The target is a bacterial NYN domain-containing protein, and the starting design is a 63-residue minibinder. All structures and binding outcomes here come from computer prediction, not experiment.

Target sequence: MPKIAIFVDVQNIYYTTKQAYAKQFNYRNFWQYVNYQGDIVIANAYAIHKGDDGQHKFQSALKHIGFNVKLKPYIQRSDGSAKGDWDVGITIDVLEAAQQVDKVILLSGDGDFDLLLQKVRDAYQVQTQVYGVPSLTANSLIDAADEFTPILQDMLF

Starting design: PSEKEEEFLEFLEEFLEVFEEFLNKFEENKNGEEPDEEDFDFFEFMFAQFLGELQAFFEELQQ

Backbone model:
């Protein structure tokens, strides 16, 4: 059984599936599908929370499925944009995991991960797969991955 | 109850606590202020995933 590491950009998937389909990604169904294909040895879900209101309790369903849920506070920048993304954290975790697994699965459409996947492909013998909403996934990210799996209606609820 | 049923009941209790906290937060804001849209998005997210876990649980019982 191949060893699989999963990395989920939770808010990217939430907002892209909401925008394209008005639905949400079914993480239990995804887990079952991947677990049929291999041994899930790493599964991280990354989210940004606002303030100190205890939103971390809203992550219990993902923890129940099997994800290690990581939370980071967001910071409003002076230009009105929000700081508090997980791009660096996900990148570090993927690079560490790529040394230990046969396959890396990234759930995000964010093109900023294209260089990460190029590095993983060039430096390691690891298969890379991206799940993303097709119209909202950067082409550079799709091209950098070994496999792109479009998120479609049968993956949503 | 079986081990799986006990685990699901614990998960259900955790979800109901989260739901109650969300409703209390909404009630505290009834002075003309609505809950933050991000708070509503996180509740919507949790509820959807809870329904997915419920569905998976009942599918296991049918096998």
């Amino acid at each position: 059984m191949p060893k699989i590491a999963i990395f989920v950009d939770v808010q990217n998937i939430y907002y892209t599936t909401k925008q394209a389909y008005a639905k949400q990604f079914n993480y239990r169904n995804f887990w079952q599908y991947v677990n049929y294909q291999g041994d899930i040895v790493i599964a991280n879900a990354y989210a940004i929370h606002k303030g100190d209101d205890g939103q971390h309790k809203f992550q219990s369903a993902l923890k129940h499925i099997g994800f290690n849920v990581k939370l980071k506070p967001y910071i409003q920048r002076s230009d009105g944009s929000a700081k508090g993304d997980w791009d660096v954290g996900i990148t570090i975790d993927v690079l560490e995991a790529a040394q230990q697994v046969d396959k890396v699965i990234l759930l995000s459409g964010d093109g900023d991960f294209d260089l990460l996947l190029q590095k993983v492909r060039d430096a390691y013998q690891v298969q890379t797969q991206v799940y993303g909403v097709p119209s909202l996934t950067a082409n550079s990210l799709i091209d950098a991955a070994d496999e792109f799996t479009p998120i479609l209606q049968d993956m949503l609820f | 109850p079986s081990e799986k049923e006990e685990e699901f009941l614990e998960f259900l209790e955790e979800f109901l606590e989260v739901f109650e906290e969300f409703l209390n937060k909404f009630e505290e804001n009834k002075n003309g202020e609505e809950p933050d849209e991000e708070d509503f998005d996180f509740f919507e997210f949790m509820f959807a995933q809870f329904l997915g876990e419920l569905q998976a649980f009942f599918e296991e019982l049918q096998q």

The binder has two helices, and the second makes most of the contacts. Its Phe45 sits among the target's Val10, Tyr14, Gln24, Tyr27 and Leu62, its Gln49 hydrogen-bonds to the backbone of target Phe25 and Tyr27, and its Glu53 forms a salt bridge with target Arg28. The first helix rests against the target's Lys57, Ala61 and His64.

Each candidate is compared with the parent sequence, the best design so far. Its mutations, all in the binder, carry forward only if it improves on that parent.

What does K25R/F45W/E53M do to the starting design?

Prediction: Affinity is lower, and the candidate cannot be placed reliably on the target. Binder Lys25 and Glu53 had formed salt bridges with target Asp53 and Arg28. Methionine has no charge to offer, and tryptophan may crowd the Phe45 site, but the three effects cannot be separated.

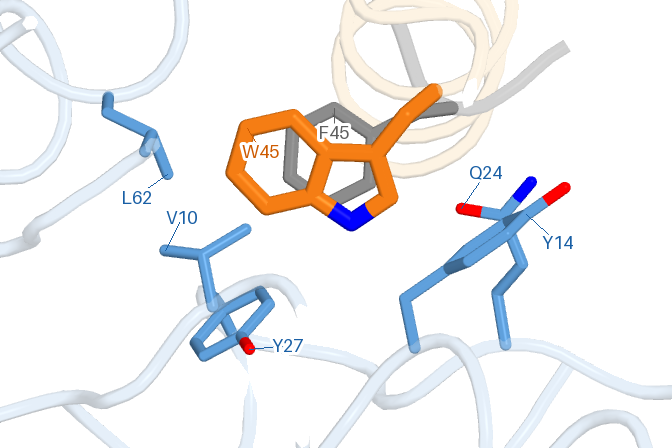
F45W with target Val10, Tyr14, Gln24, Tyr27 and Leu62, showing the old side chain in gray, the new in orange and the target's residues in blue. Here and below, any dashes link polar atoms that lie close in one sampled model; a bond that most other predictions lack is treated as absent in the text.

How does F42W/A56Y fare in the second helix?

Prediction: The pair is expected to stabilize the complex and becomes the parent sequence. Binder Trp42 keeps target Phe58 and trades Gln55 for Ala47 and Leu71. Binder Tyr56 touches target Arg28, as alanine did, and also reaches Gln32. Larger rings plausibly bury more surface, though either mutation could be responsible.

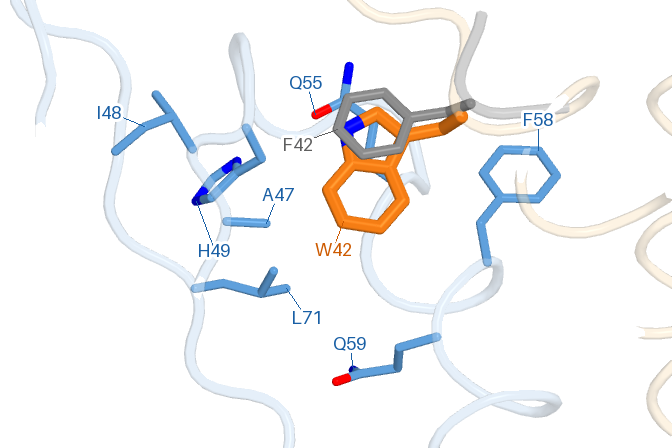
F42W with target Ala47, Gln55, Phe58 and Leu71.

What follows from E21Y/E53I, one mutation in each helix?

Prediction: Affinity falls. Binder Tyr21 lies against target Lys57, which glutamate only grazed, and hydrogen-bonds to the Gly54 backbone. Binder Ile53 touches target Ala61, His64 and Ile65 but loses glutamate's bonds to Arg28 and His64. That polar loss may outweigh the added packing.

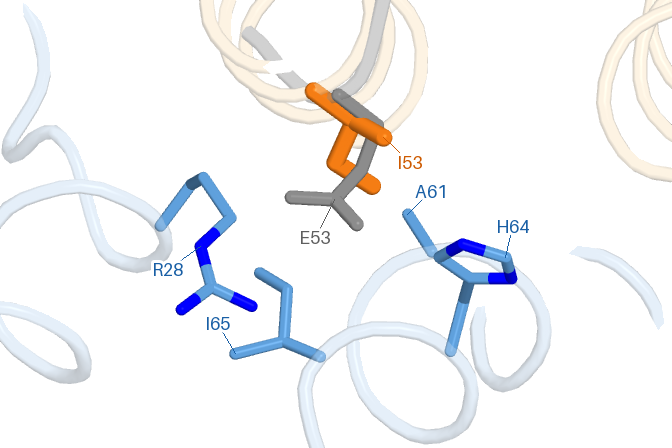
E53I with target Arg28, Ala61, His64 and Ile65.

What happens when Q49N shortens a side chain in the second helix?

Prediction: The mutation destabilizes the modelled complex. Binder Asn49 still hydrogen-bonds to the backbone of target Phe25 and Tyr27, but no longer nestles against Tyr27. Glutamine's extra methylene apparently lets it bond and pack at once.

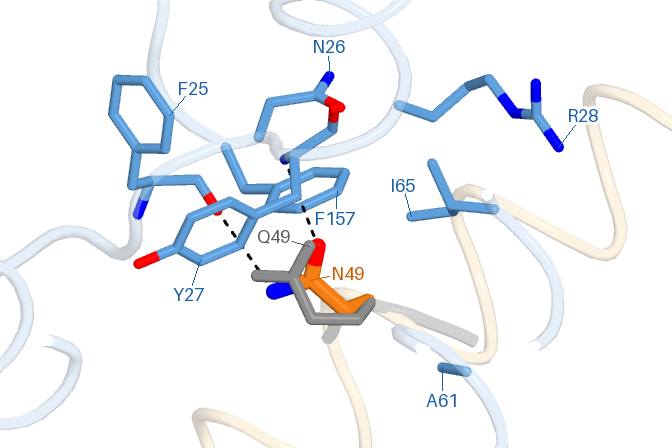
Q49N with target Phe25, Tyr27 and Phe157.

How does F22Y/A48L compare?

Prediction: Affinity is higher, making this the new parent sequence. Position 22, in the first helix, has no lasting target contact with either ring. Binder Leu48 covers target Gln24 as well as Phe157, which alanine already touched. The binder also shifts, so that its Glu14 hydrogen-bonds to target Ser60 and its Glu38 to Tyr15. Leucine's larger nonpolar surface is a plausible cause, but it is not tested alone.

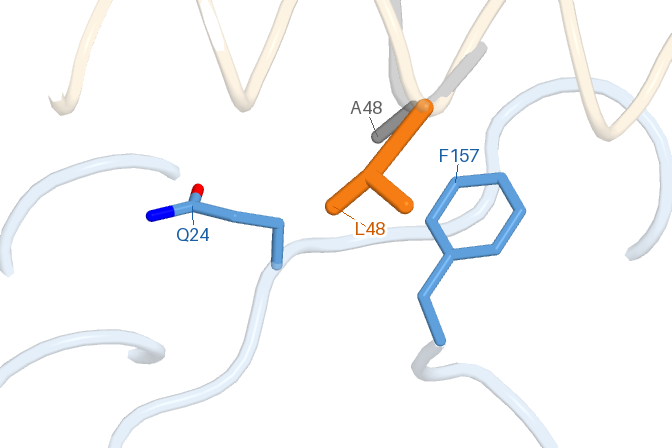
A48L with target Gln24 and Phe157.

What is the effect of E14H in the first helix?

Prediction: Affinity drops. Binder Glu14 hydrogen-bonded to target Ser60, whereas histidine finds no stable partner. The binder moves, and its Glu38 loses target Tyr15. The carboxylate may help hold the whole arrangement in place.

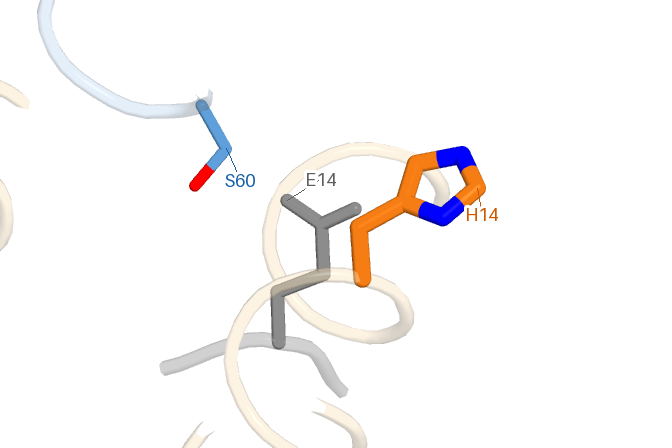
E14H with target Ser60.

What does E38D do near the start of the second helix?

Prediction: Affinity is about the same, so Glu38 stays. Aspartate retains the salt bridge to target Lys18 and the hydrogen bond to Tyr15, while giving up the bond to Tyr14 and the packing against Tyr15. Either acid seems to have enough reach.

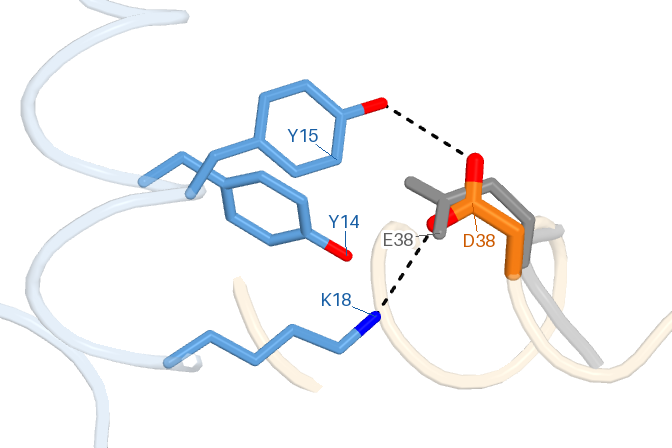
E38D with target Tyr14, Tyr15 and Lys18.

And D41G, one turn along the helix?

Prediction: Stability hardly changes, and the parent sequence stands. Binder Asp41 formed a salt bridge with target Lys18, while glycine makes a backbone hydrogen bond with Tyr14. The bridge may be dispensable because binder Glu38 also pairs with Lys18.

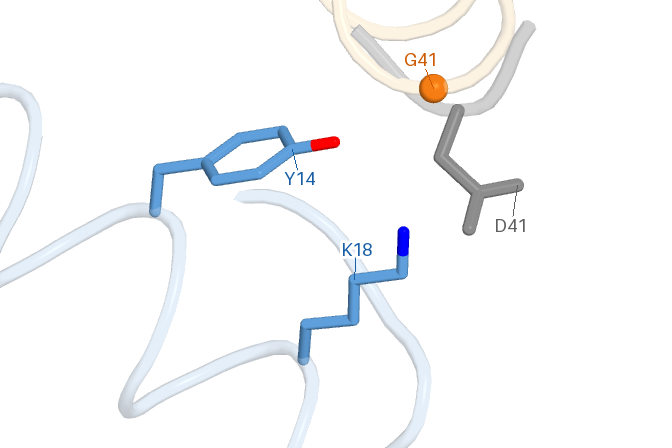
D41G with target Tyr14 and Lys18.

How does the complex respond to W42I/Y56D?

Prediction: It is strongly destabilized, with no dependable binding position. In the parent, binder Trp42 now lies against target Gln11 and Tyr14, and Tyr56 against Arg28 and Gln32. Aspartate could in principle pair with arginine, but removing both broad rings probably costs too much contact.

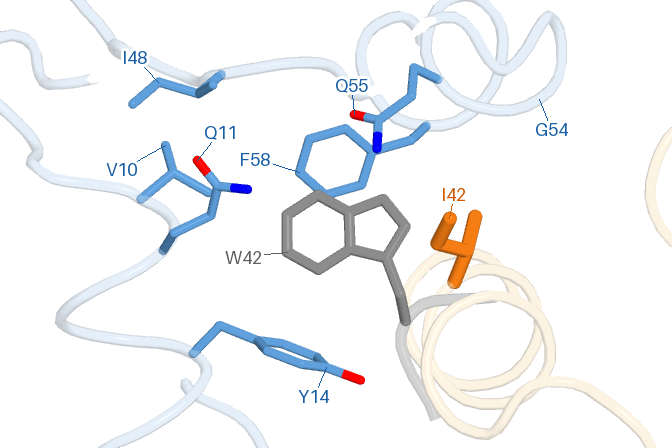
W42I with target Gln11, Tyr14 and Phe58.

What comes of exchanging an acid for an amide with E53Q?

Prediction: Affinity rises, and Gln53 joins the parent sequence. The salt bridge with target Arg28 becomes a hydrogen bond, while glutamine bonds to the His64 backbone and lies against His64 and Ile65. A neutral amide can both donate and accept hydrogen bonds, and may be easier to bury here than a charge. Binder Glu14 also gains a bond to target His64.

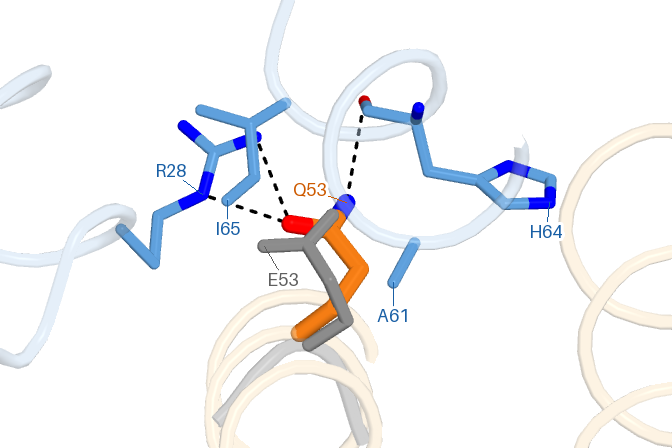
E53Q with target Arg28, His64 and Ile65.

What about F45N/F50Y, midway along the second helix?

Prediction: Affinity is essentially unchanged, and neither mutation is kept. Binder Asn45 holds on to target Tyr14 and Gln24 but loses Val10, Tyr27 and Phe58. Binder Tyr50 stays against target Lys57 and Ala61, leaves Ser60, and adds a hydrogen bond to the Lys57 backbone. A gain may offset a loss, or both changes may matter little.

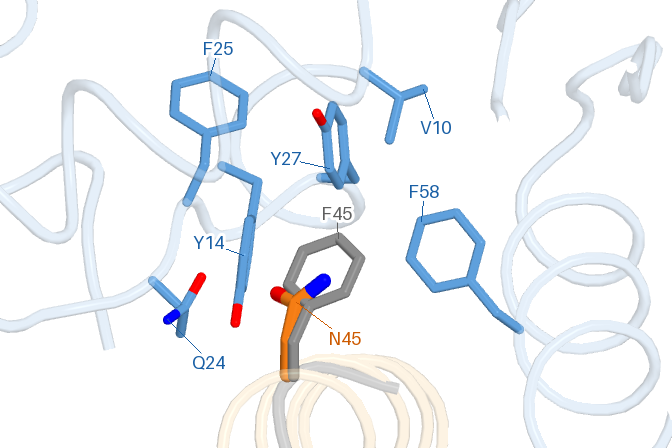
F45N with target Val10, Tyr14, Gln24, Tyr27 and Phe58.

Where does F11V/E14S/F50L lead?

Prediction: Affinity is much lower. Binder Val11 still touches target His64, but Ser14 keeps only the His64 hydrogen bond, losing Ser60. Binder Leu50 reaches only target Ala61, where phenylalanine also covered Lys57 and Ser60. The binder shifts, suggesting that the smaller side chains together support it poorly against this target helix.

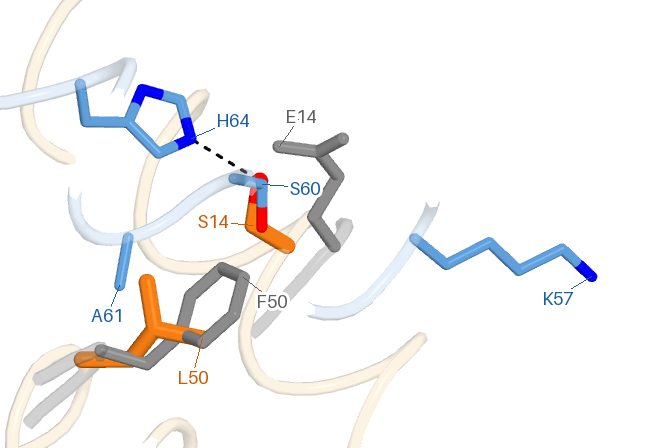
F50L and E14S with target Lys57, Ser60, Ala61 and His64.

What is the result of E21R/D41T/L48Q?

Prediction: These mutations greatly destabilize the modelled complex. Binder Glu21 had a salt bridge with target Lys57, whereas arginine, sharing lysine's charge, only brushes Gly54. Binder Thr41 leaves target Lys18 for Tyr14, and Gln48 keeps leucine's partners with a more polar surface. The binder moves, and its Glu38 also loses Lys18. Since D41G is tolerated, the other two mutations are the likelier causes.

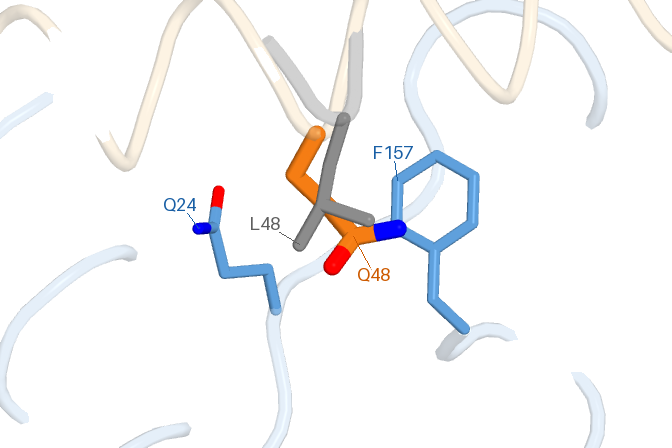
L48Q with target Gln24 and Phe157.

How does E14R/L48N behave?

Prediction: Affinity drops sharply, and no reliable arrangement emerges. Binder Glu14 had hydrogen-bonded to target Ser60 and His64, and Leu48 had covered Gln24 and Phe157. Reversing the charge at one site and putting a small polar group beside a phenyl ring at the other could each contribute.

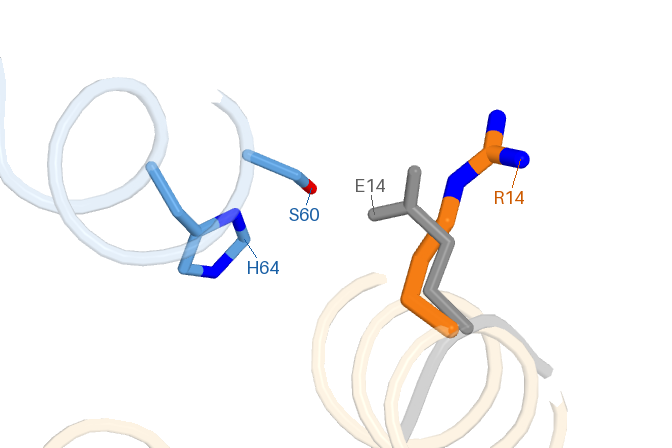
E14R with target Ser60 and His64.

What does E21Q/E38Y change?

Prediction: The complex is far less stable. Binder Gln21 still touches target Lys57, without the salt bridge. Binder Tyr38 leaves target Tyr14, Tyr15 and Lys18 for Lys50 and the Ile48 backbone. The new contacts apparently cannot replace two acids paired with lysines.

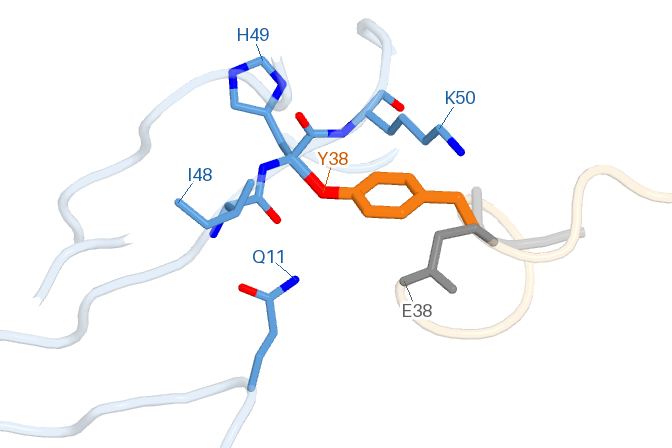
E38Y with target Gln11, Ile48, His49 and Lys50, the old binder overlaid on the new pose.

What happens with Q49M alone?

Prediction: Affinity is far lower, and the binder's placement becomes uncertain. Methionine is similar to glutamine in length but lacks the amide that bonds to the backbone of target Phe25 and Tyr27. Taken with Q49N, this suggests that the site needs both the amide and its reach.

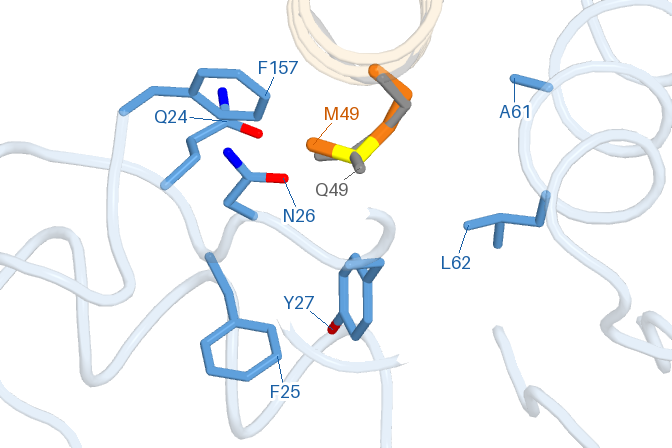
Q49M with target Phe25, Tyr27 and Leu62.

How does E14Q/V18E/F50N perform?

Prediction: Affinity falls steeply. Binder Gln14 touches target Ser60 without glutamate's hydrogen bonds. Binder Glu18 bonds to target Ser60, where valine had rested against Lys57, and Asn50 exchanges the ring's broad contact for bonds to Ser60 and the Ala61 backbone. The binder shifts, and its Glu38 loses target Tyr14, Tyr15 and Lys18. The new hydrogen bonds seem a poor trade for the original fit.

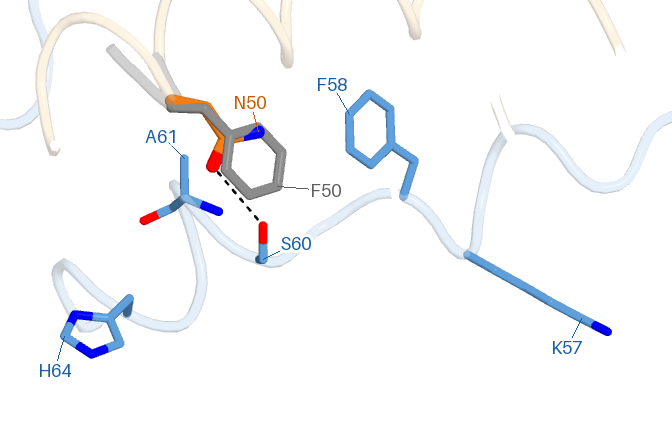
F50N with target Lys57, Ser60 and Ala61.

What does M46I/F50Y/Q55K bring to the second helix?

Prediction: The candidate is expected to stabilize the complex, and all three mutations are kept. Binder Ile46 adds target Gly54 to methionine's contacts with Lys57 and Phe58. Binder Tyr50 stays on target Ala61 and bonds to the Lys57 backbone, while position 55 has no persistent contact before or after. Closer packing and the tyrosine hydroxyl may both help, but neither is isolated.

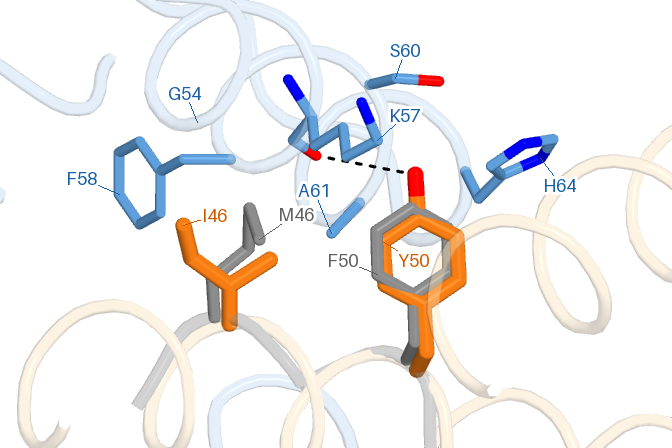
M46I and F50Y with target Gly54, Lys57, Phe58 and Ala61.

This candidate is the best overall, with a confidently modelled interface and much higher predicted affinity than the start. It carries F22Y/F42W/M46I/A48L/F50Y/E53Q/Q55K/A56Y.

Final design: PSEKEEEFLEFLEEFLEVFEEYLNKFEENKNGEEPDEEDFDWFEFIFLQYLGQLKYFFEELQQ

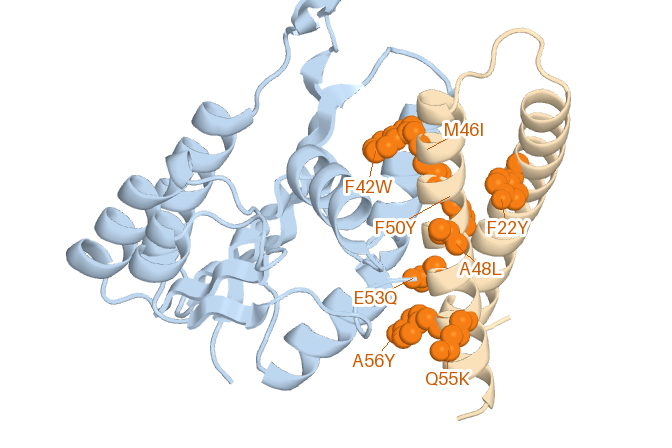
The final complex, with the target pale blue, the binder pale orange and side chains that differ from the start as orange spheres.

The predictions favor a second helix that combines well-placed amides with large nonpolar surfaces. Single mutations give the clearest lessons: glutamine at binder position 49 to reach the backbone of target Phe25 and Tyr27, glutamine at 53 beside Arg28 and His64, and, in the first helix, glutamate at 14 facing Ser60 and His64.

Combined mutations suggest large rings at binder position 42, near target Tyr14 and Phe58, and at 56, against Arg28 and Gln32. They also favor leucine at 48 by target Phe157, isoleucine at 46 by Phe58, and an aromatic at 50 by Lys57 and Ala61. Acids suit binder positions 21 and 38, opposite target Lys57 and Lys18. Position 41 is forgiving, and the need for a ring at 45 remains unsettled.

The predictions disfavor shortening binder Gln49 or removing its amide, and replacing Glu14. Less certainly, they warn against shrinking the rings at 42, 50 and 56, making 48 polar, putting a nonpolar residue at 53, or giving up the acids at 21 and 38.